Reading the interface of a minibinder against PTS glucose transporter subunit IIA

The starting design is a 67-residue minibinder that sets its first helix, its first strand and the following loop against PTS glucose transporter subunit IIA from Catenovulum sediminis. Every structure and outcome here is a computed view of the interface, not a laboratory measurement.

Target sequence: MIEQQPNAQAIWTLYAPSNCKVWPIEKHPSATVAAGHYGKGVSFLPKNEVICSPIDGTLIYMSPTFDCLRIKHTSGLLVHFGFANGVENMMTAGFKKLYPEEQKLECGQPIFSFHMNKTQAACDSLWSFISLVNLPDNYQFKFFQGLAQAKIDPIIEVFKPNSQQESEESR

Starting binder sequence: QRRRLSEQILKIATYAAEKLAEANARSKTISGEAGRLEVTRLADNRYFATLYDRSGRELGSQEVRLR

Computed backbone of the complex, before any changes:
């Protein structure tokens, strides 16, 4: 939990995309993801077969093999979603698209479903991640860990940079 | 007897080719329930995709061109 001075309310909150275990993105089994190539964020391990949007916005991209999604919030915030590792091996078997691209999304909207046991058997890992691609370095973040319920529990909170700017100016 | 790839498999192969181009890599094999899909770079914008069933029999193949 991040403790901040007055006005410590998140400007964006991203919610768990599934019932899941949430872990630091640096512990993601892909070295590229863990090294921060896709930005700051969290890893998650889904515990159910439906993946929901973590934030309001628009689904601007869904890859043909469900390994990559991009959601754009109306503010311009770009959320990158990486599902599993090696999921292309499924060749979409057991996957269902539940929401079309270029449509307005609400937080918690189901986007796709997958077959848990088949996917676990065919993939290198079900560990997935959600990251924020285009934020300046002066934003502050709270990243959650542990068990989370889809749509209910926050996994990332983002805080406005004005508090950071004002602090730096007073020094 | 060469068969074309289904529209779904062609989309998957095209996506794999895009990832190969992004990574400047030569080839990728995708193995799953439907069989095995091999995608190989022929040239900078040209790839060749072949789908095999689980026994290794070729089900189809197709050239993939990127923009």

Along the binder's helix, Q8 hydrogen-bonds to target T92, and I12 rests against target T65 and M91. Binder Y15 lies over target S63, P64 and D67, with a hydrogen bond to D67. On the strand, K28 forms a salt bridge with target E88, while I30 meets target E88, N89 and M91. In the loop, E33 pairs with target K118.

1. I30Y is expected to improve binding greatly. The new tyrosine on the first strand keeps isoleucine's contacts with target E88 and M91 but gives up N89, and binder L37 on the second strand now reaches M91 too. The broad ring probably fits this surface better than a short, branched side chain. This design becomes the running best.

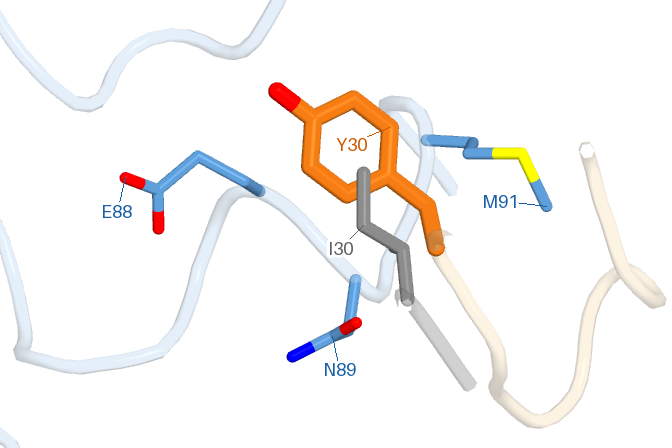
I30Y beside target E88, N89 and M91, with the old side chain in gray, the new one in orange and target residues in blue. Throughout, dashed lines are the polar contacts of just the one model drawn; the text counts only contacts that most of the models share.

2. Carrying E7P, the binder is predicted to bind about as well as the running best. Neither residue at this first-helix position holds a steady contact with the target. Proline often disturbs helices, but no clear penalty appears here. The edit is not kept.

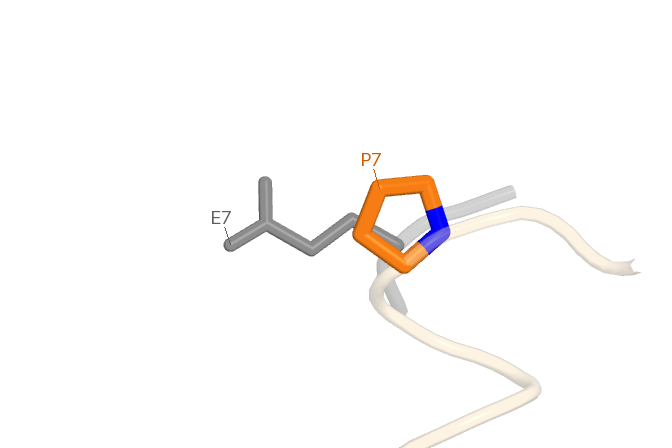
E7P, with no target residue near enough to be drawn.

3. For Y15N, the prediction is a binder far looser than the running best. Asparagine stays against target P64 and finds a hydrogen bond to target Y61, but loses S63 and D67. Binder L51 gains contact with target M91. The short amide apparently cannot replace the ring's surface and reach, so Y15 stays.

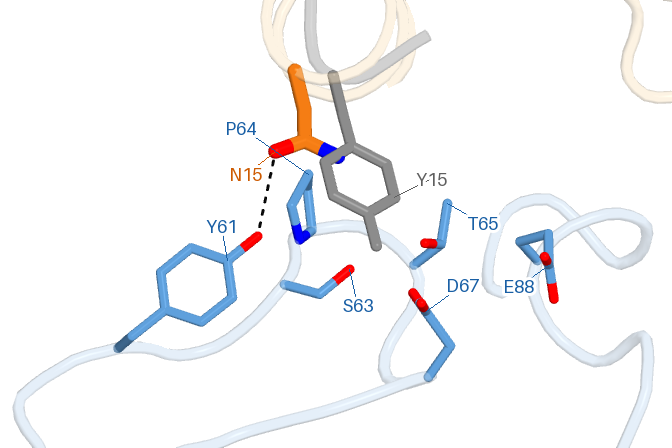
Y15N among target Y61, S63, P64 and D67.

4. Y15E is expected to weaken binding greatly. Glutamate also keeps target P64 and trades S63 and D67 for a hydrogen bond to Y61, while binder Q8 settles against target T92. A negative charge near D67 may hurt, but neutral asparagine also fares badly, which points to the missing tyrosine. The edit is dropped.

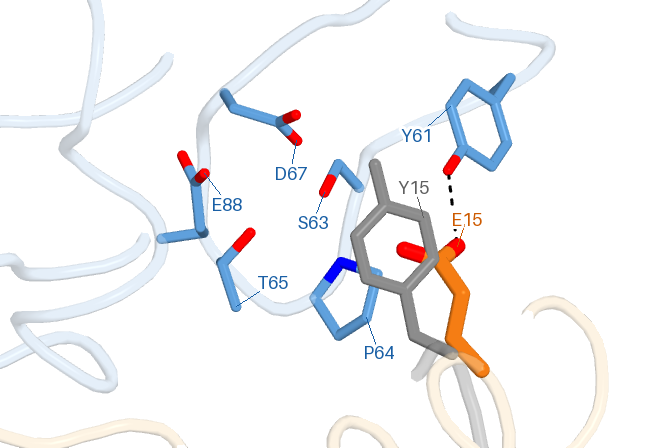
Y15E among target Y61, S63, P64 and D67.

5. Carrying I9F, the binder is predicted to bind better than the running best. Isoleucine at this helix position has no steady target contact, whereas phenylalanine reaches target M91, as binder A34 now does too. Aromatic rings sit well against methionine, which plausibly explains the gain. I9F joins I30Y in the running best.

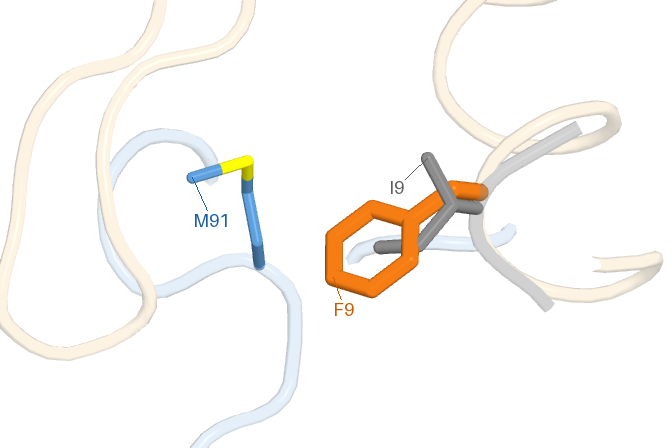
I9F next to target M91.

6. With I12T, the predicted outcome is a much looser binder. Isoleucine on the helix lies against target T65 and M91, but the edited design cannot be placed reliably, so its contacts are unknown. The smaller, more polar threonine may serve this nonpolar contact poorly. I12 is retained.

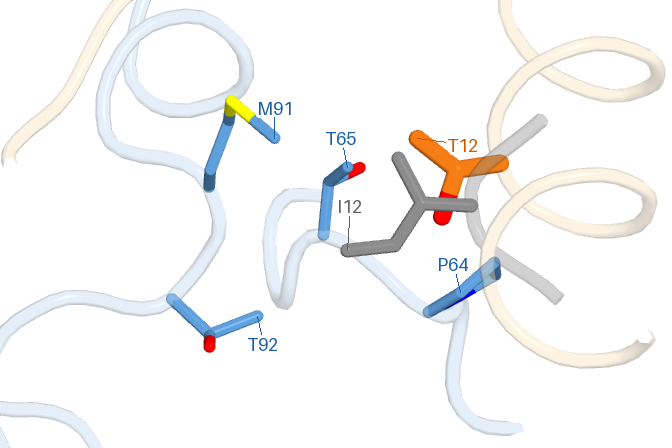
I12T with target P64, T65, M91 and T92.

7. G32A is expected to weaken binding sharply. The loop glycine only grazes target N89, and alanine brushes N89, M90 and M91. Meanwhile binder E33 loses its salt bridge to target K118, and binder A34 leaves M91. Even a methyl group may crowd the loop or disfavor a backbone shape that glycine allows. G32 stays.

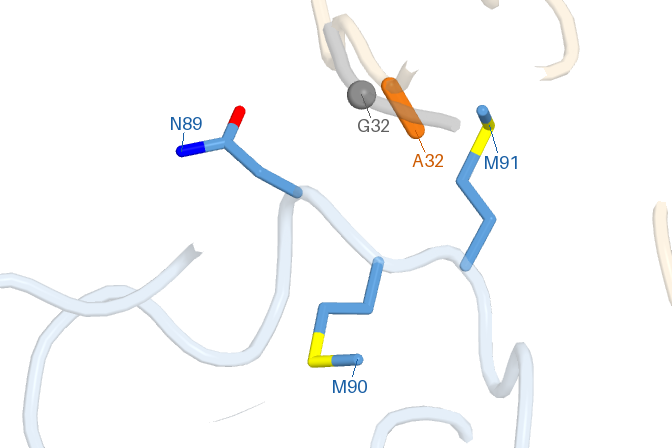
G32A beside target N89, M90 and M91.

8. Carrying Q8R/K11R/A34L, the binder is predicted to bind better than the running best. On the helix, R8 keeps the hydrogen bond to target T92 and adds one to the backbone of M91, while R11 touches target P64 more lightly than lysine does. In the loop, L34 extends alanine's contact with target M91 to A93. The longer reach at 8 and the added nonpolar surface at 34 could each help, but their effects cannot be separated. All three edits are carried forward.

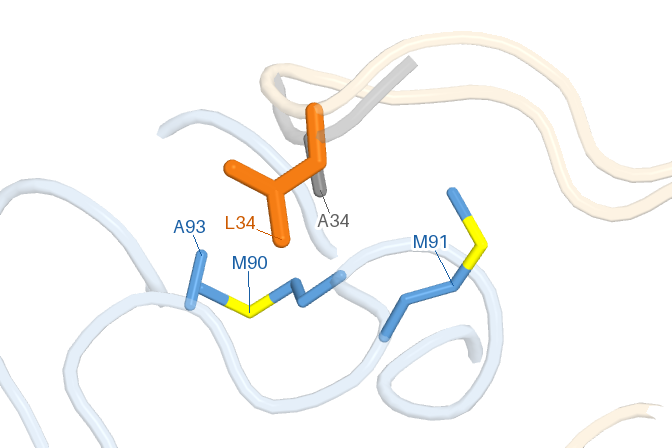
A34L with target M90, M91 and A93.

9. For R11F, the prediction is a binder looser than the running best. Phenylalanine on the helix makes fuller contact with target P64, yet a salt bridge that the running best has between binder K19 and target E88 disappears. That loss may outweigh the local gain. R11 stays.

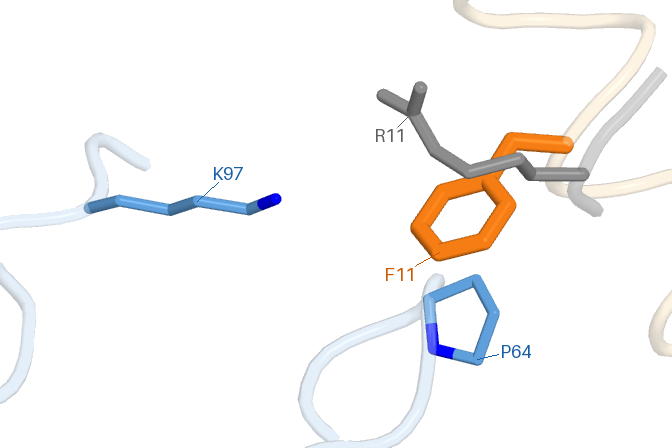
R11F near target P64 and K97.

10. R11F/I12L/Y30F is expected to weaken binding greatly. The edits put a ring beside target P64, reshape the side chain against T65 and M91, and remove the hydroxyl from the ring on E88 and M91. No dependable arrangement of the complex emerges. R11F is unfavorable alone, but the parts played by the other edits are unknown. None is kept.

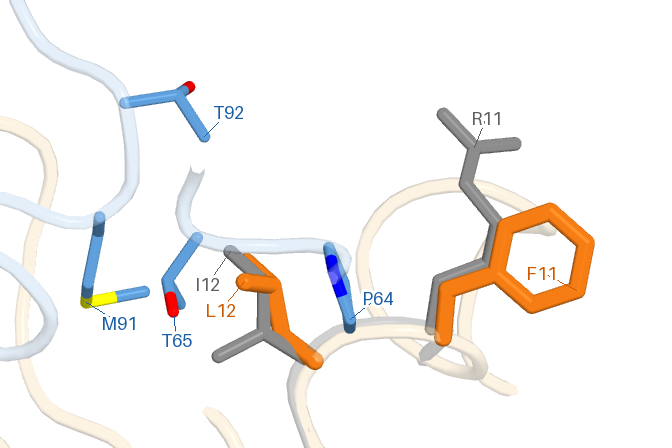
I12L and R11F with target P64, T65, M91 and T92.

11. Carrying R11M/E33Y/L37M, the binder is predicted to bind far worse than the running best. M11 still skims target P64, and M37 still meets target M91, now joined by binder L51. In the loop, Y33 keeps glutamate's contacts with target A93 and K118, but a hydrogen bond replaces the salt bridge. Losing the charge pair is a plausible cause, though it is not isolated. The design is set aside.

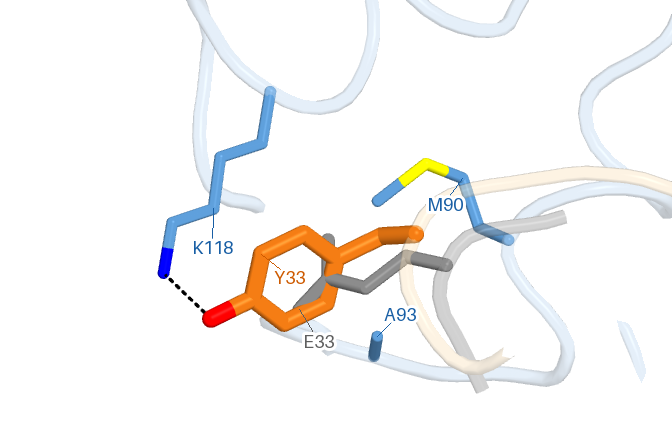
E33Y beside target M90, A93 and K118.

12. With R8L/Y15D/L34E, the predicted outcome is a looser binder. L8 cannot make arginine's hydrogen bonds to target M91 and T92. D15 keeps target P64 but exchanges S63 and D67 for a hydrogen bond to Y61. E34 only brushes target M90 and A93, where leucine covers M91 and A93. Binder I12 gains target P64, but the salt bridges from binder K19 and E33 both go. Any of these losses could matter, and the edits are dropped.

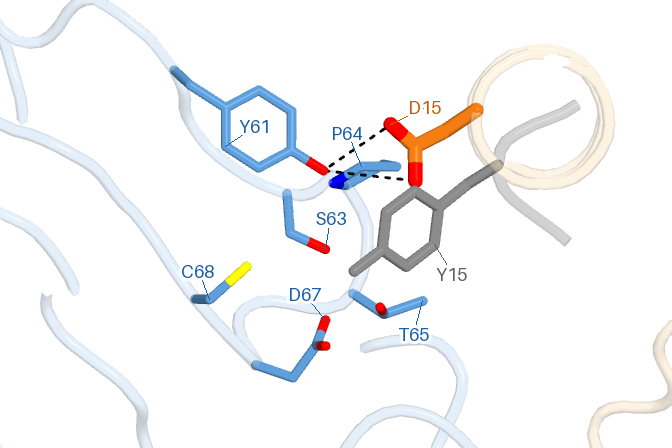
Y15D among target Y61, S63, P64 and D67.

13. Y30R is expected to weaken binding severely. Arginine stays against target E88, without forming a salt bridge, and loses M91. Nearby, binder S31 loses its backbone hydrogen bond to target N89, E33 its close fit against target K118, and L34 its contact with M91. The tyrosine seems to help seat both strand and loop, and it remains.

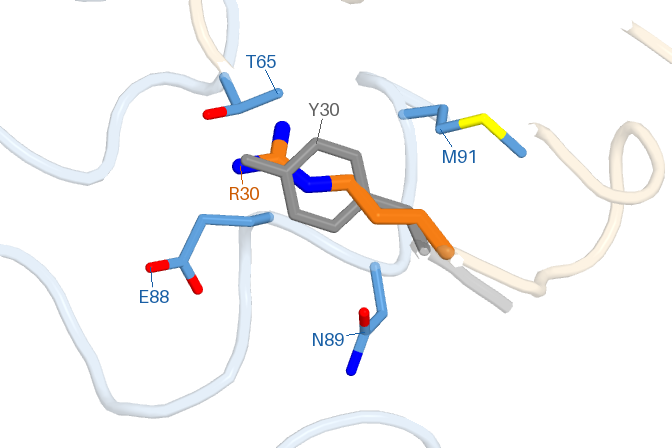
Y30R with target T65, E88, N89 and M91.

14. Carrying F9L/L34I/L37A, the binder is predicted to bind far worse than the running best. The original residues converge on target M91 from the helix, the loop and the second strand. The edited binder's placement is too uncertain to give contacts, but shrinking or reshaping these side chains together probably undoes the pocket around the methionine. None of the edits is kept.

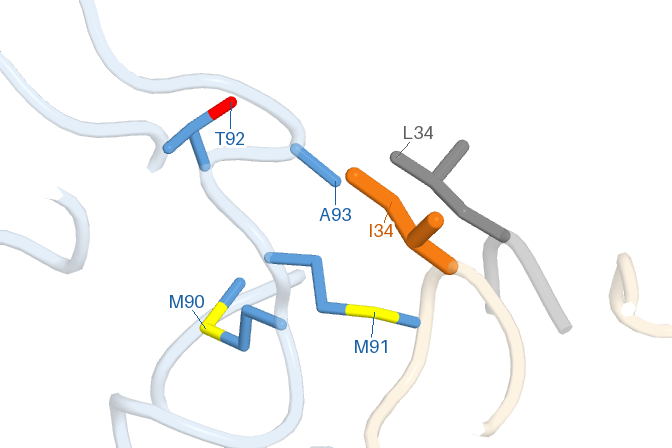
L34I laid onto the earlier design's pose, with target M90, M91, T92 and A93.

15. For F9Y, the prediction is a binder looser than the running best. The ring on the helix still meets target M91, but binder L34 no longer does. The added hydroxyl may sit awkwardly in this nonpolar cluster and shift its neighbors. F9 stays.

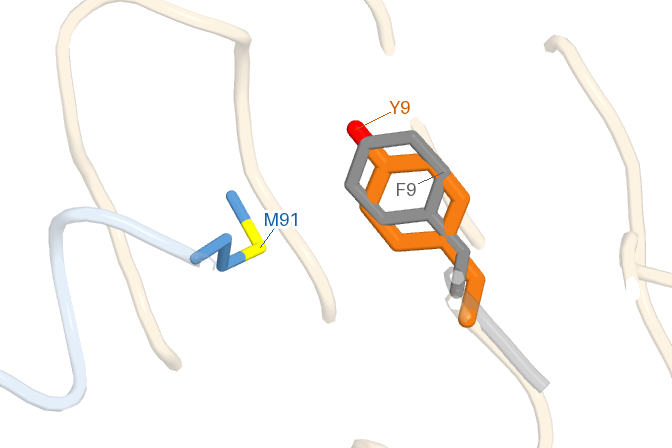
F9Y next to target M91.

16. Y15F is expected to weaken binding. Phenylalanine still covers target S63 and P64, but contact with D67, hydrogen bond included, is gone, as is the salt bridge from binder K19 to target E88. Together with the larger losses for asparagine and glutamate on an earlier design, this suggests that both ring and hydroxyl contribute. Y15 is retained.

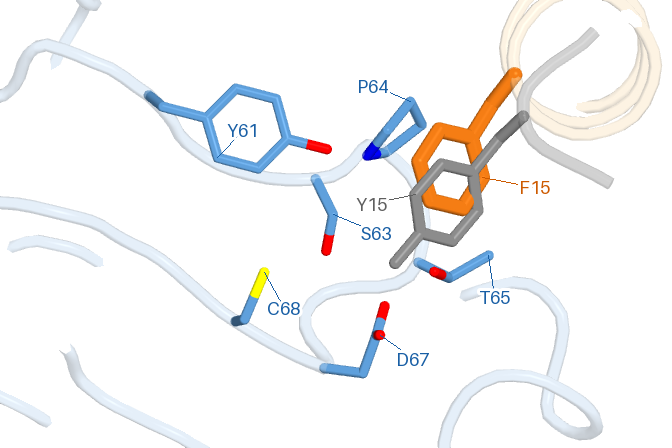
Y15F among target Y61, S63, P64 and D67.

17. Carrying G32R, the binder is predicted to bind much worse than the running best. Where glycine merely skims target N89, arginine lies along N89, M90 and M91 and hydrogen-bonds to the backbone of M90. However, binder E33 no longer nestles against target K118, and binder L34 leaves M91. As with alanine, a side chain here appears to unsettle the rest of the loop. The edit is dropped.

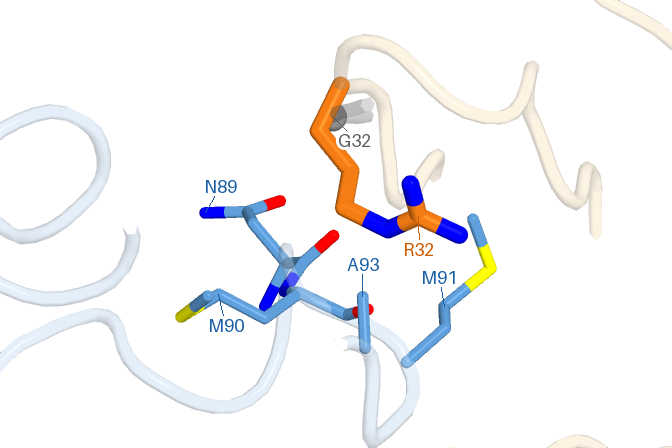
G32R beside target N89, M90, M91 and A93.

18. With I12T, now made on the design that includes Q8R/K11R/A34L, the predicted outcome is again a far looser binder. Threonine keeps the contacts with target T65 and M91, and binder Y15 gains T65, but binder R8 loses its hydrogen bond to the M91 backbone. These shifts only partly explain so large a drop; isoleucine's greater nonpolar surface probably matters too. I12 stays.

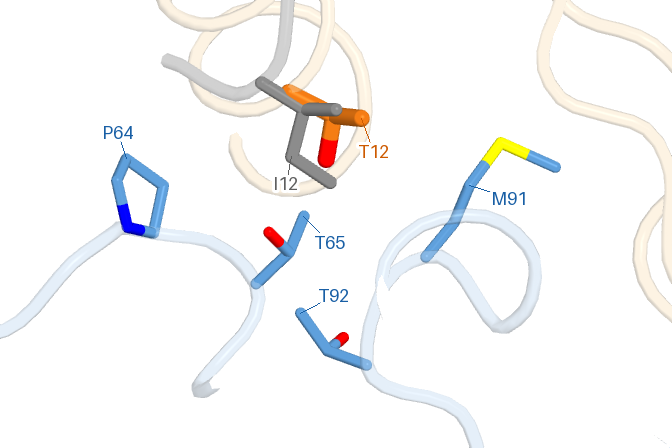
I12T with target P64, T65, M91 and T92.

The overall best is design 8, which carries Q8R/I9F/K11R/I30Y/A34L relative to the start. It is predicted to bind far better than the starting design, and its interface is modelled with confidence.

Final binder sequence: QRRRLSERFLRIATYAAEKLAEANARSKTYSGELGRLEVTRLADNRYFATLYDRSGRELGSQEVRLR

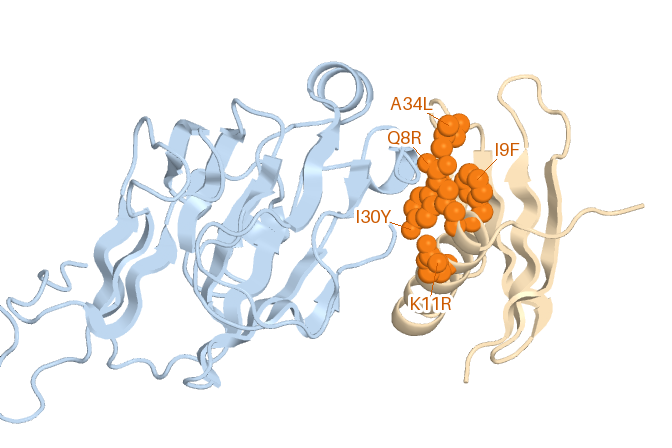
The whole final complex, with the target in pale blue, the binder in pale orange and side chains that differ from the start as orange spheres.

The predictions favor a binder that surrounds target M91 with aromatic and aliphatic side chains: F9 and I12 from the helix, Y30 and L37 from the strands, and L34 from the loop. Single edits support phenylalanine over isoleucine or tyrosine at 9, isoleucine over threonine at 12, and tyrosine over isoleucine or arginine at 30. The case for the leucines rests on their contacts and on combined edits.

Around this core, the favored binder has Y15, with its ring on target S63 and P64 and its hydroxyl reaching D67. R8 hydrogen-bonds to target T92 and the M91 backbone, the backbone of S31 bonds to target N89, and K19 and E33 offer opposite charges to target E88 and K118, although none of these last four positions is tested alone.

The predictions argue against short polar or acidic residues at binder position 15, phenylalanine at 11, and replacing the glycine at 32, whether with a small side chain or a large one. They favor new contacts that leave the surrounding interactions in place.